Scientist: The target is the chemotaxis protein CheW from Leptospirillum: MDVPDRIAMEKETAPEKTLGGLVDFGADVLQMVSFRLSGEDYAVDVMAVQEINRLSDMTRVPKAPYFVDGVINLRGKILPVINLRKLLGFPPLTAVTEDMRMIVVSAEGSLAGLTVDEVDQVLRIPKSRVEEQKDLGIGKSLGDFIQGVAHMEERLVTLLDIGKLLSVRIA

The starting design is a 66-residue minibinder: MTFFEEYKNMSFEERTEFKKKLLEGLENGDEEAKKLARKLAKEMAKDPEREKYKIFMQTLAFYLDQ

Backbone model:
Amino acid sequence: MDVPDRIAMEKETAPEKTLGGLVDFGADVLQMVSFRLSGEDYAVDVMAVQEINRLSDMTRVPKAPYFVDGVINLRGKILPVINLRKLLGFPPLTAVTEDMRMIVVSAEGSLAGLTVDEVDQVLRIPKSRVEEQKDLGIGKSLGDFIQGVAHMEERLVTLLDIGKLLSVRIA
Amino acid sequence: MTFFEEYKNMSFEERTEFKKKLLEGLENGDEEAKKLARKLAKEMAKDPEREKYKIFMQTLAFYLDQ
């Protein structure tokens, strides 16, 4: 006769019911999609993300801003492909890697693809952990579309404002 | 045609509006929203292009008892 299995852990996990009933002032959370650029962590609002695609060939656009690599046709929609490394001032890549992806994003009727080094996962970020852009945007060339910085355990995640990013003129 | 196939046939604007309404329903505990989300999650998990939609699947998982 053996009864080795201890599943008394359910009672120990009940603290979440208590926390839920006392939903603290940190109940406000952001749901973000995290990704990497040059070993740095970034995130965008999950509601802005339509799909994650592999990189594909694109058509160059003469006179486009330097951070626009071209346009693609996605199910009949023509959308710009924004190179986030170039936009954020990271060194150019010498080769496309297998982990690279294009994040298809939309906001307020605008649509674009964002090339990134790697897509990570959905994060739930308590707003209490976010240092807002007001304190970061002054003195930075990129401050207009940085929403803030989230302080997650042993790393920082820079939060991008897709609405502001997509309002940049591509001409 | 499944619900997920209908979703894939939507325009990007329609998808965004659909997801917004679905997630609002889930936030409010709407039982019809929960039923639809469970069905979509199952259909997405079996779809050969599921990698494209892993973010949507993960988002629904936060709201559902699996």

How does it sit on the target?

Colleague: Every structure and binding verdict here comes from computation, not measurement. The binder lays two helices against the target's strands and neighboring loops. On helix 2, Phe12 rests among target Gln50, Leu74, Arg75, Lys77 and Leu111, while binder Arg15, Thr16 and Lys19 make polar contacts along target Val49 to Glu51. On helix 4, Lys52 and Gln58 hydrogen-bond to the target's backbone, Ile55 and Phe62 cover the surface around target Val122, and Tyr63 reaches target Gln31.

Scientist: Take that as the incumbent, the best design so far, against which each mutant is judged. What does T16E do?

Colleague: It is predicted to destabilize the complex severely. Thr16 on helix 2 hydrogen-bonds to target Gln50, and with glutamate there the binder has no reliable placement. A longer, charged side chain may not fit where a small hydroxyl makes the bond.

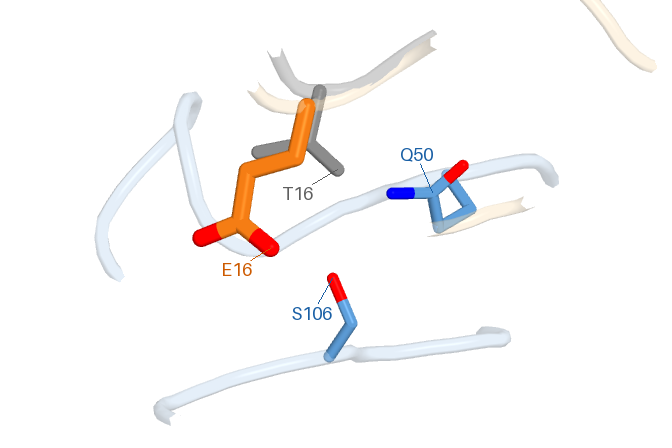
T16E beside target Gln50 and Ser106, with the old side chain gray, the new one orange and target residues blue. These views use one predicted model apiece and draw its polar contacts as dashes; the text goes by what most predictions agree on, which may be fewer bonds.

Scientist: What about K52I with F62Q?

Colleague: That mutant is a poorer predicted binder. On helix 4, position 52 exchanges its backbone hydrogen bond with target Ile52 for packing against target Glu51. Gln62 bonds to target Gln31 and still meets Arg124, but lacks the phenylalanine's contact with Val122. Binder Phe12 also leaves target Arg75. Either edit could be responsible.

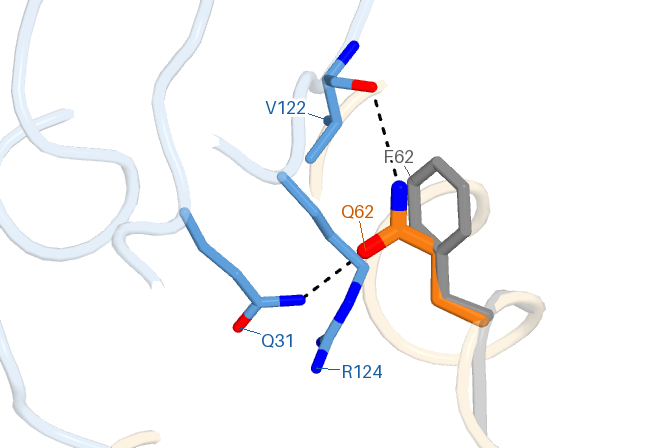
F62Q near target Gln31, Val122 and Arg124, with the old binder overlaid on the new pose.

Scientist: And F62K together with Y63F?

Colleague: The pair is predicted to bind much more weakly. Lys62 touches target Val122 and bonds to its backbone, but gives up Arg124. Phe63 lies against target Gln31 without the hydroxyl needed to hydrogen-bond to it. These losses seem to outweigh gains elsewhere, including a salt bridge from binder Lys52 to target Glu51, which comes with possible repulsion from target Arg75.

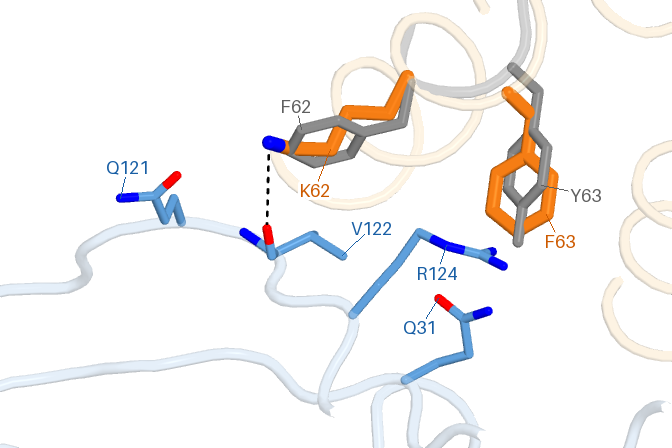
F62K and Y63F near target Gln31, Val122 and Arg124, with the old binder overlaid on the new pose.

Scientist: How does K8Y fare?

Colleague: It is predicted to be highly damaging. Lys8, on helix 1, has no consistent contact with the target, yet the tyrosine mutant cannot be placed with confidence. The contacts do not explain this.

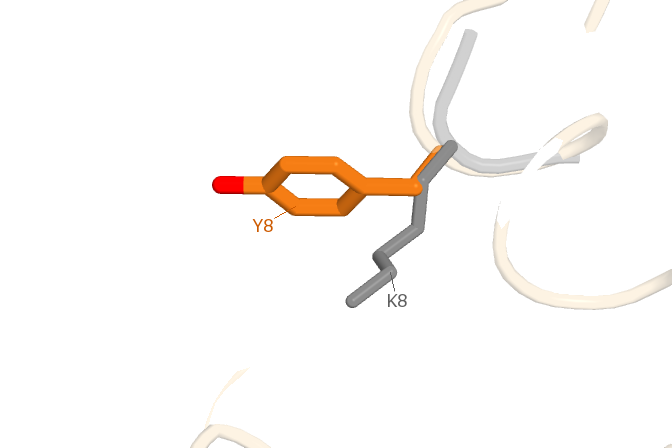
K8Y, with the mutant overlaid on the earlier design's pose.

Scientist: Suppose K19F is combined with K52Q.

Colleague: Predicted binding is far weaker. Lys19 on helix 2 hydrogen-bonds to the backbone of target Val49, and Lys52 pairs backbone to backbone with target Ile52, whereas the mutant has no dependable pose. A phenylalanine side chain cannot donate a hydrogen bond, which may matter, but the two edits cannot be separated.

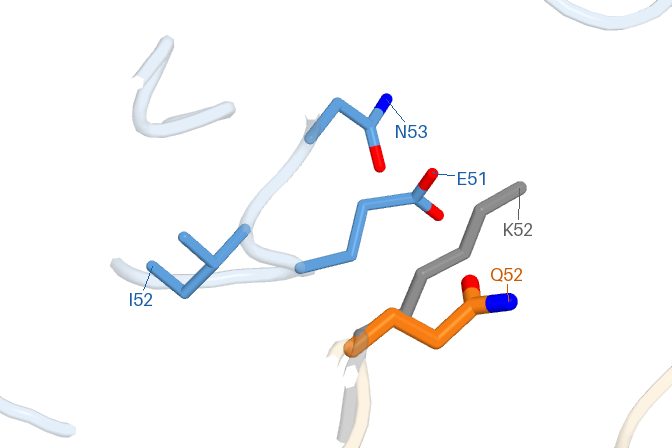
K52Q near target Glu51, Ile52 and Asn53, with the mutant overlaid on the earlier pose.

Scientist: What happens with F12D and R15Q?

Colleague: They are predicted to destabilize the complex greatly, leaving no convincing bound arrangement. Helix 2 loses both the ring that lay against target Leu74 and Leu111 and the positive charge that paired with target Glu51. Aspartate is probably a poor match for that partly nonpolar patch, although either loss might be enough.

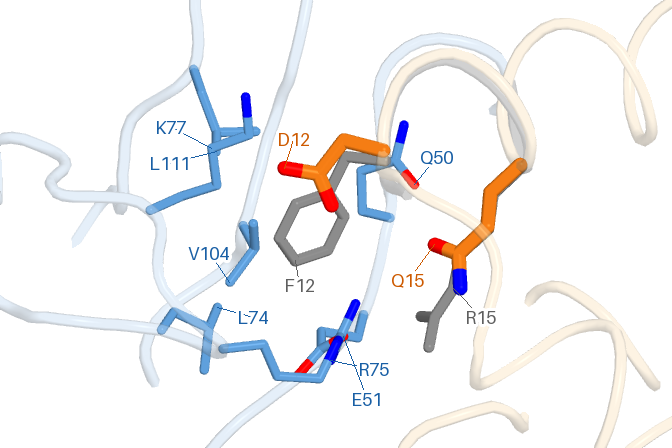
F12D and R15Q near target Gln50, Glu51, Leu74 and Leu111, with the mutant overlaid on the earlier pose.

Scientist: And Y7H with R15N?

Colleague: This is a far poorer predicted binder, with no trustworthy pose. Tyr7 on helix 1 only grazes target Gln50, while Arg15 forms the salt bridge to target Glu51. Both mutants that neutralize position 15 fare badly, suggesting that its charge matters, though each carries a second edit.

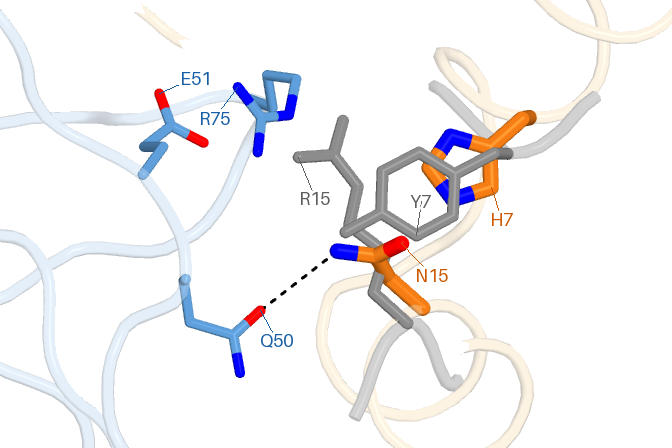
R15N and Y7H beside target Gln50, Glu51 and Arg75.

Scientist: What does K52Y do alone?

Colleague: It is predicted to be very damaging. Lys52 bonds to target Ile52 through its backbone, which tyrosine could in principle also do, yet the mutant's placement is uncertain. Perhaps a bulky ring hinders that close approach, or the positive charge is useful near target Glu51.

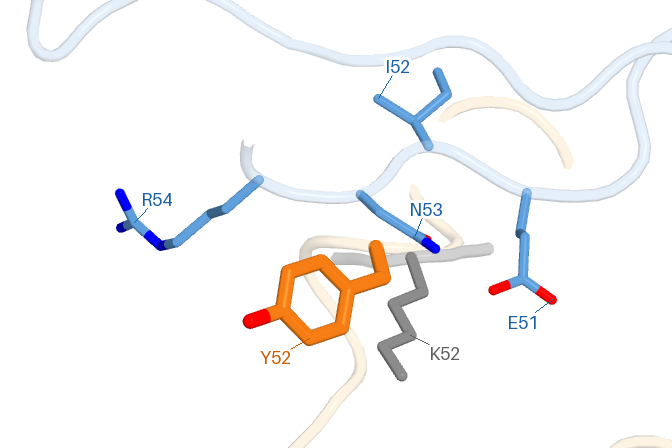
K52Y beside target Glu51, Ile52, Asn53 and Arg54.

Scientist: How about F12Y with K20R?

Colleague: That mutant is predicted to bind much more tightly and becomes the incumbent. Tyr12 keeps the backbone bond to target Gln50 and the packing against Gln50 and Leu111. It gives up target Leu74, Arg75 and Lys77 but gains a hydrogen bond to target Glu51. Binder Lys8 and Met10 now also bond through their backbones to target Arg75. Arg20, like the lysine before it, only brushes target Met47. A ring that both packs and offers a hydroxyl is the likelier explanation, but no mutant isolates it.

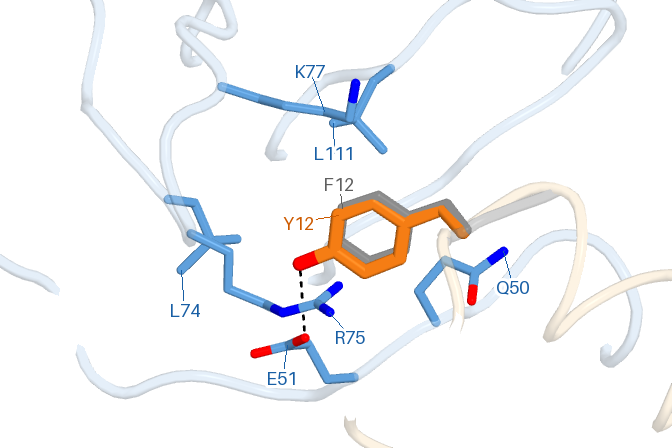
F12Y among target Gln50, Glu51, Arg75 and Leu111, with the old binder overlaid on the new pose.

Scientist: From there, what do Y12W and F18Y do?

Colleague: They are predicted to destabilize the complex sharply. Trp12 touches more target residues but loses the hydrogen bonds to target Gln50 and Glu51, and the two backbone bonds to target Arg75 disappear. Further along helix 2, Tyr18 loses the contact Phe18 had with target Val3 and Pro4. Broader packing apparently cannot repay those losses.

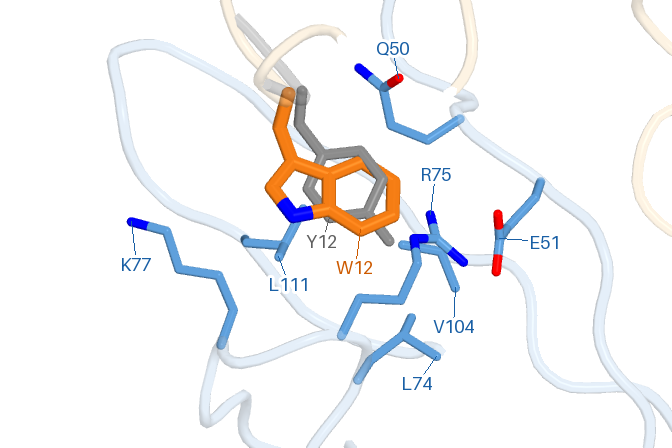
Y12W among target Gln50, Glu51, Arg75 and Val104, with the old binder overlaid on the new pose.

Scientist: What about I55L?

Colleague: It is predicted to bind far more weakly. Ile55 on helix 4 nestles against target Val33, Ile52 and Val122, and the leucine mutant finds no reliable seat. The two side chains are equal in size and both nonpolar, so this patch probably selects for shape, favoring isoleucine's branch close to the backbone.

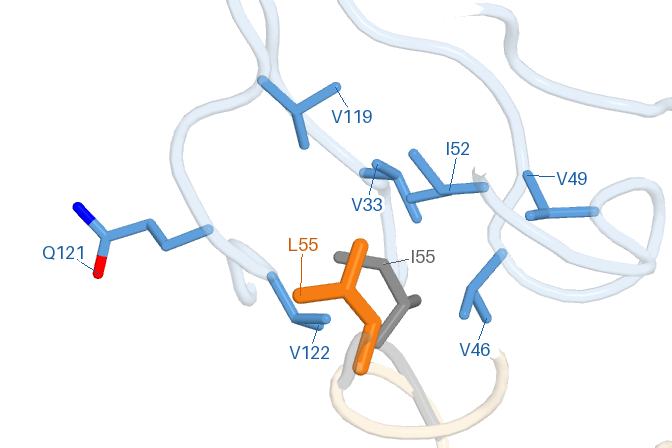
I55L among target Val33, Val49, Ile52 and Val122.

Scientist: And F3M with E27D?

Colleague: The result is a poorer predicted binder. Phe3 on helix 1 leans on target Val3, and Glu27 on helix 2 skims target Gln31 and Arg124. Neither replacement keeps a consistent contact, so even these peripheral positions may contribute.

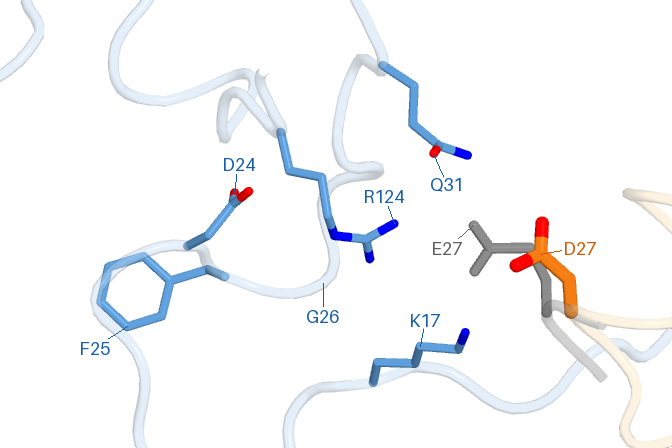
E27D near target Phe25, Gln31 and Arg124.

Scientist: What comes of E24Y plus L36W?

Colleague: Together they are predicted to be strongly damaging. Tyr24 reaches target Pro15, Thr18 and Leu19, where Glu24 had no lasting partner. On helix 3, Trp36 abandons the leucine's packing against target Val3 and Ile7 and merely grazes Thr13. The binder shifts and, despite several new contacts, loses its backbone bonds to target Arg75. The added bulk may push it into a less favorable position.

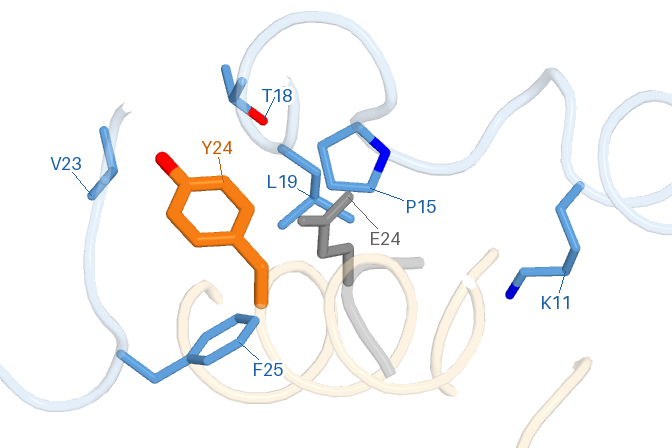
E24Y near target Pro15, Thr18 and Leu19.

Scientist: How does K54E compare?

Colleague: It is predicted to bind more weakly. Lys54 on helix 4 lies against target Val119, and glutamate does not hold that contact, perhaps because its nonpolar stem is shorter. The binder's own Glu51 gains salt bridges to target Arg54 and Arg101, evidently without compensating.

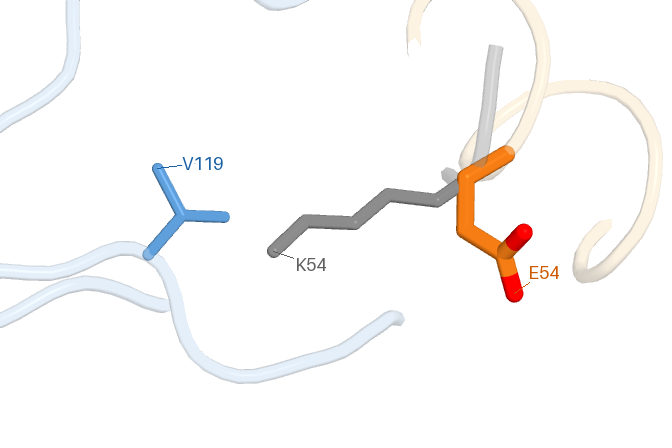
K54E beside target Val119.

Scientist: What about Q58E with F62Q?

Colleague: This pair is predicted to stabilize the complex, and both edits join the incumbent. Glu58 preserves the glutamine's packing and hydrogen bond at target Val122. Phe62 touched only target Arg124 in the previous incumbent, whereas Gln62 also contacts Val122 and bonds to its backbone. An amide plausibly suits an exposed strand edge. Binder Tyr12, Ile55 and Thr59 gain packing against target Arg75, Val49 and Val46 respectively, while Lys54 leaves target Val119. F62Q fares worse alongside K52I, so any benefit may depend on its partner.

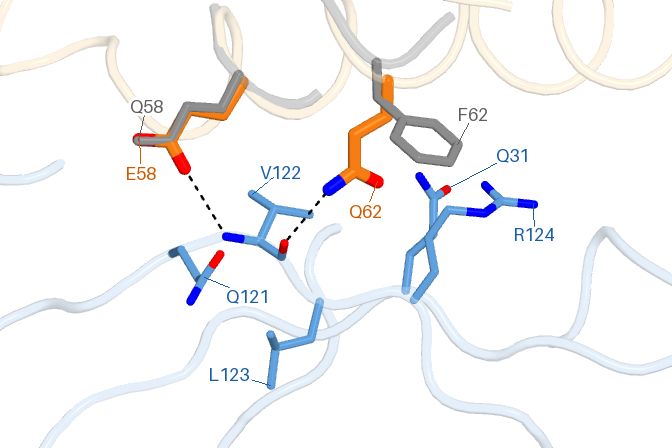
F62Q and Q58E beside target Gln31, Val122 and Arg124.

Scientist: And N9A?

Colleague: It is predicted to be tolerated, with essentially no change, so the incumbent stays. Asparagine and alanine both make only glancing contact with target Arg75, suggesting that this side chain contributes little.

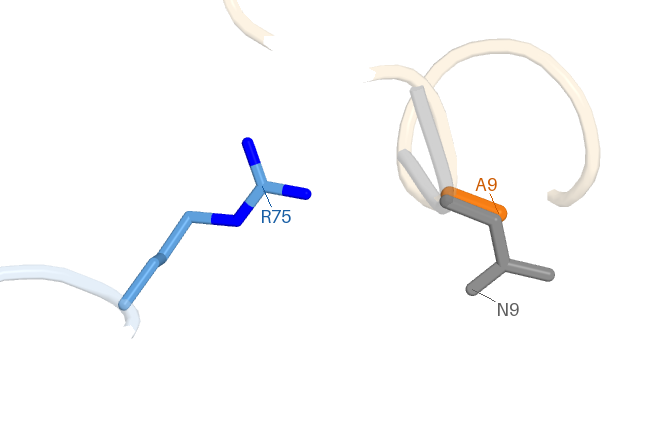
N9A beside target Arg75.

Scientist: What does L23Y do?

Colleague: It is predicted to be advantageous and is carried forward. Leu23 on helix 2 scarcely reaches target Gln31 and Met47, while Tyr23 settles against Met47, although binder Thr59 loses target Val46. Aromatic rings pair well with methionine's polarizable sulfur, and that, with the longer reach, probably explains the gain.

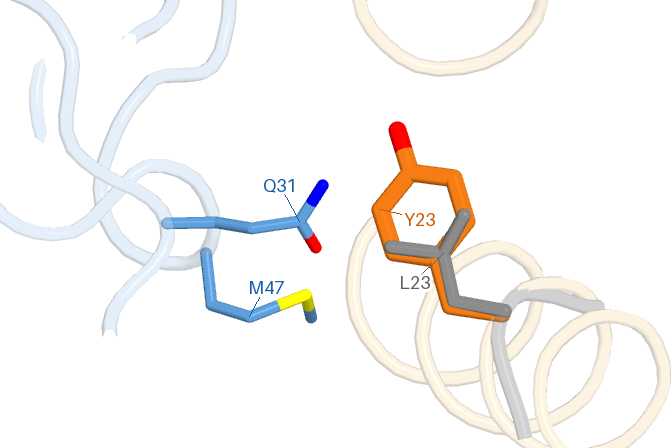
L23Y beside target Gln31 and Met47.

Scientist: How about F18Y with E24Q?

Colleague: Predicted binding is about the same, and neither edit is kept. Tyr18 loses the contact with target Val3, Gln24 just brushes target Phe25, and binder Arg20 gains packing against target Met47. These changes may offset one another. This also hints that Y12W is the main problem in the earlier mutant containing F18Y.

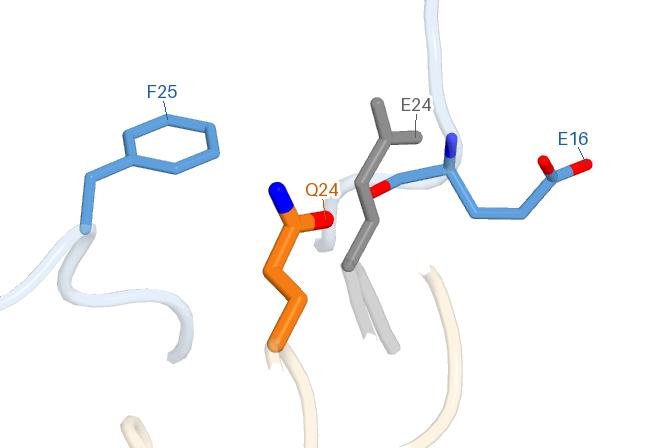
E24Q near target Glu16 and Phe25.

Scientist: Which design is best overall?

Colleague: The one carrying F12Y, K20R, L23Y, Q58E and F62Q. It has a confidently modelled interface and is predicted to bind far more tightly than the start. Its sequence is: MTFFEEYKNMSYEERTEFKRKLYEGLENGDEEAKKLARKLAKEMAKDPEREKYKIFMETLAQYLDQ

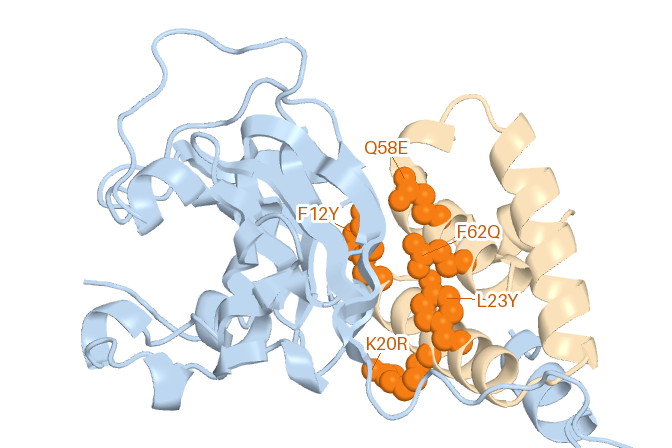
The whole final complex, with the target pale blue, the binder pale orange and side chains that differ from the start as orange spheres.

Scientist: So what does this target want from a binder?

Colleague: The predictions favor two helices that combine close packing with well-placed hydrogen bonds. On helix 2, they favor tyrosine at 12 to pack and bond around target Gln50 and Glu51, supported by a positive Arg15, a small polar Thr16 and a hydrogen-bond donor in Lys19. An aromatic ring at 23 suits target Met47, and it is the only gain traced to a single edit.

On helix 4, they favor lysine at 52, with its backbone paired to target Ile52, and isoleucine at 55 for the nonpolar patch. Glu58 and Gln62 together suit the backbone of target Val122, and Tyr63 supplies a hydrogen bond to target Gln31.

They disfavor glutamate at binder position 16 or 54, tyrosine at 8 or 52, and leucine at 55. Less certainly, because the edits come in pairs, they argue against aspartate or tryptophan at 12, a neutral residue at 15, and extra bulk that gains contacts at the expense of the backbone bonds to target Arg75.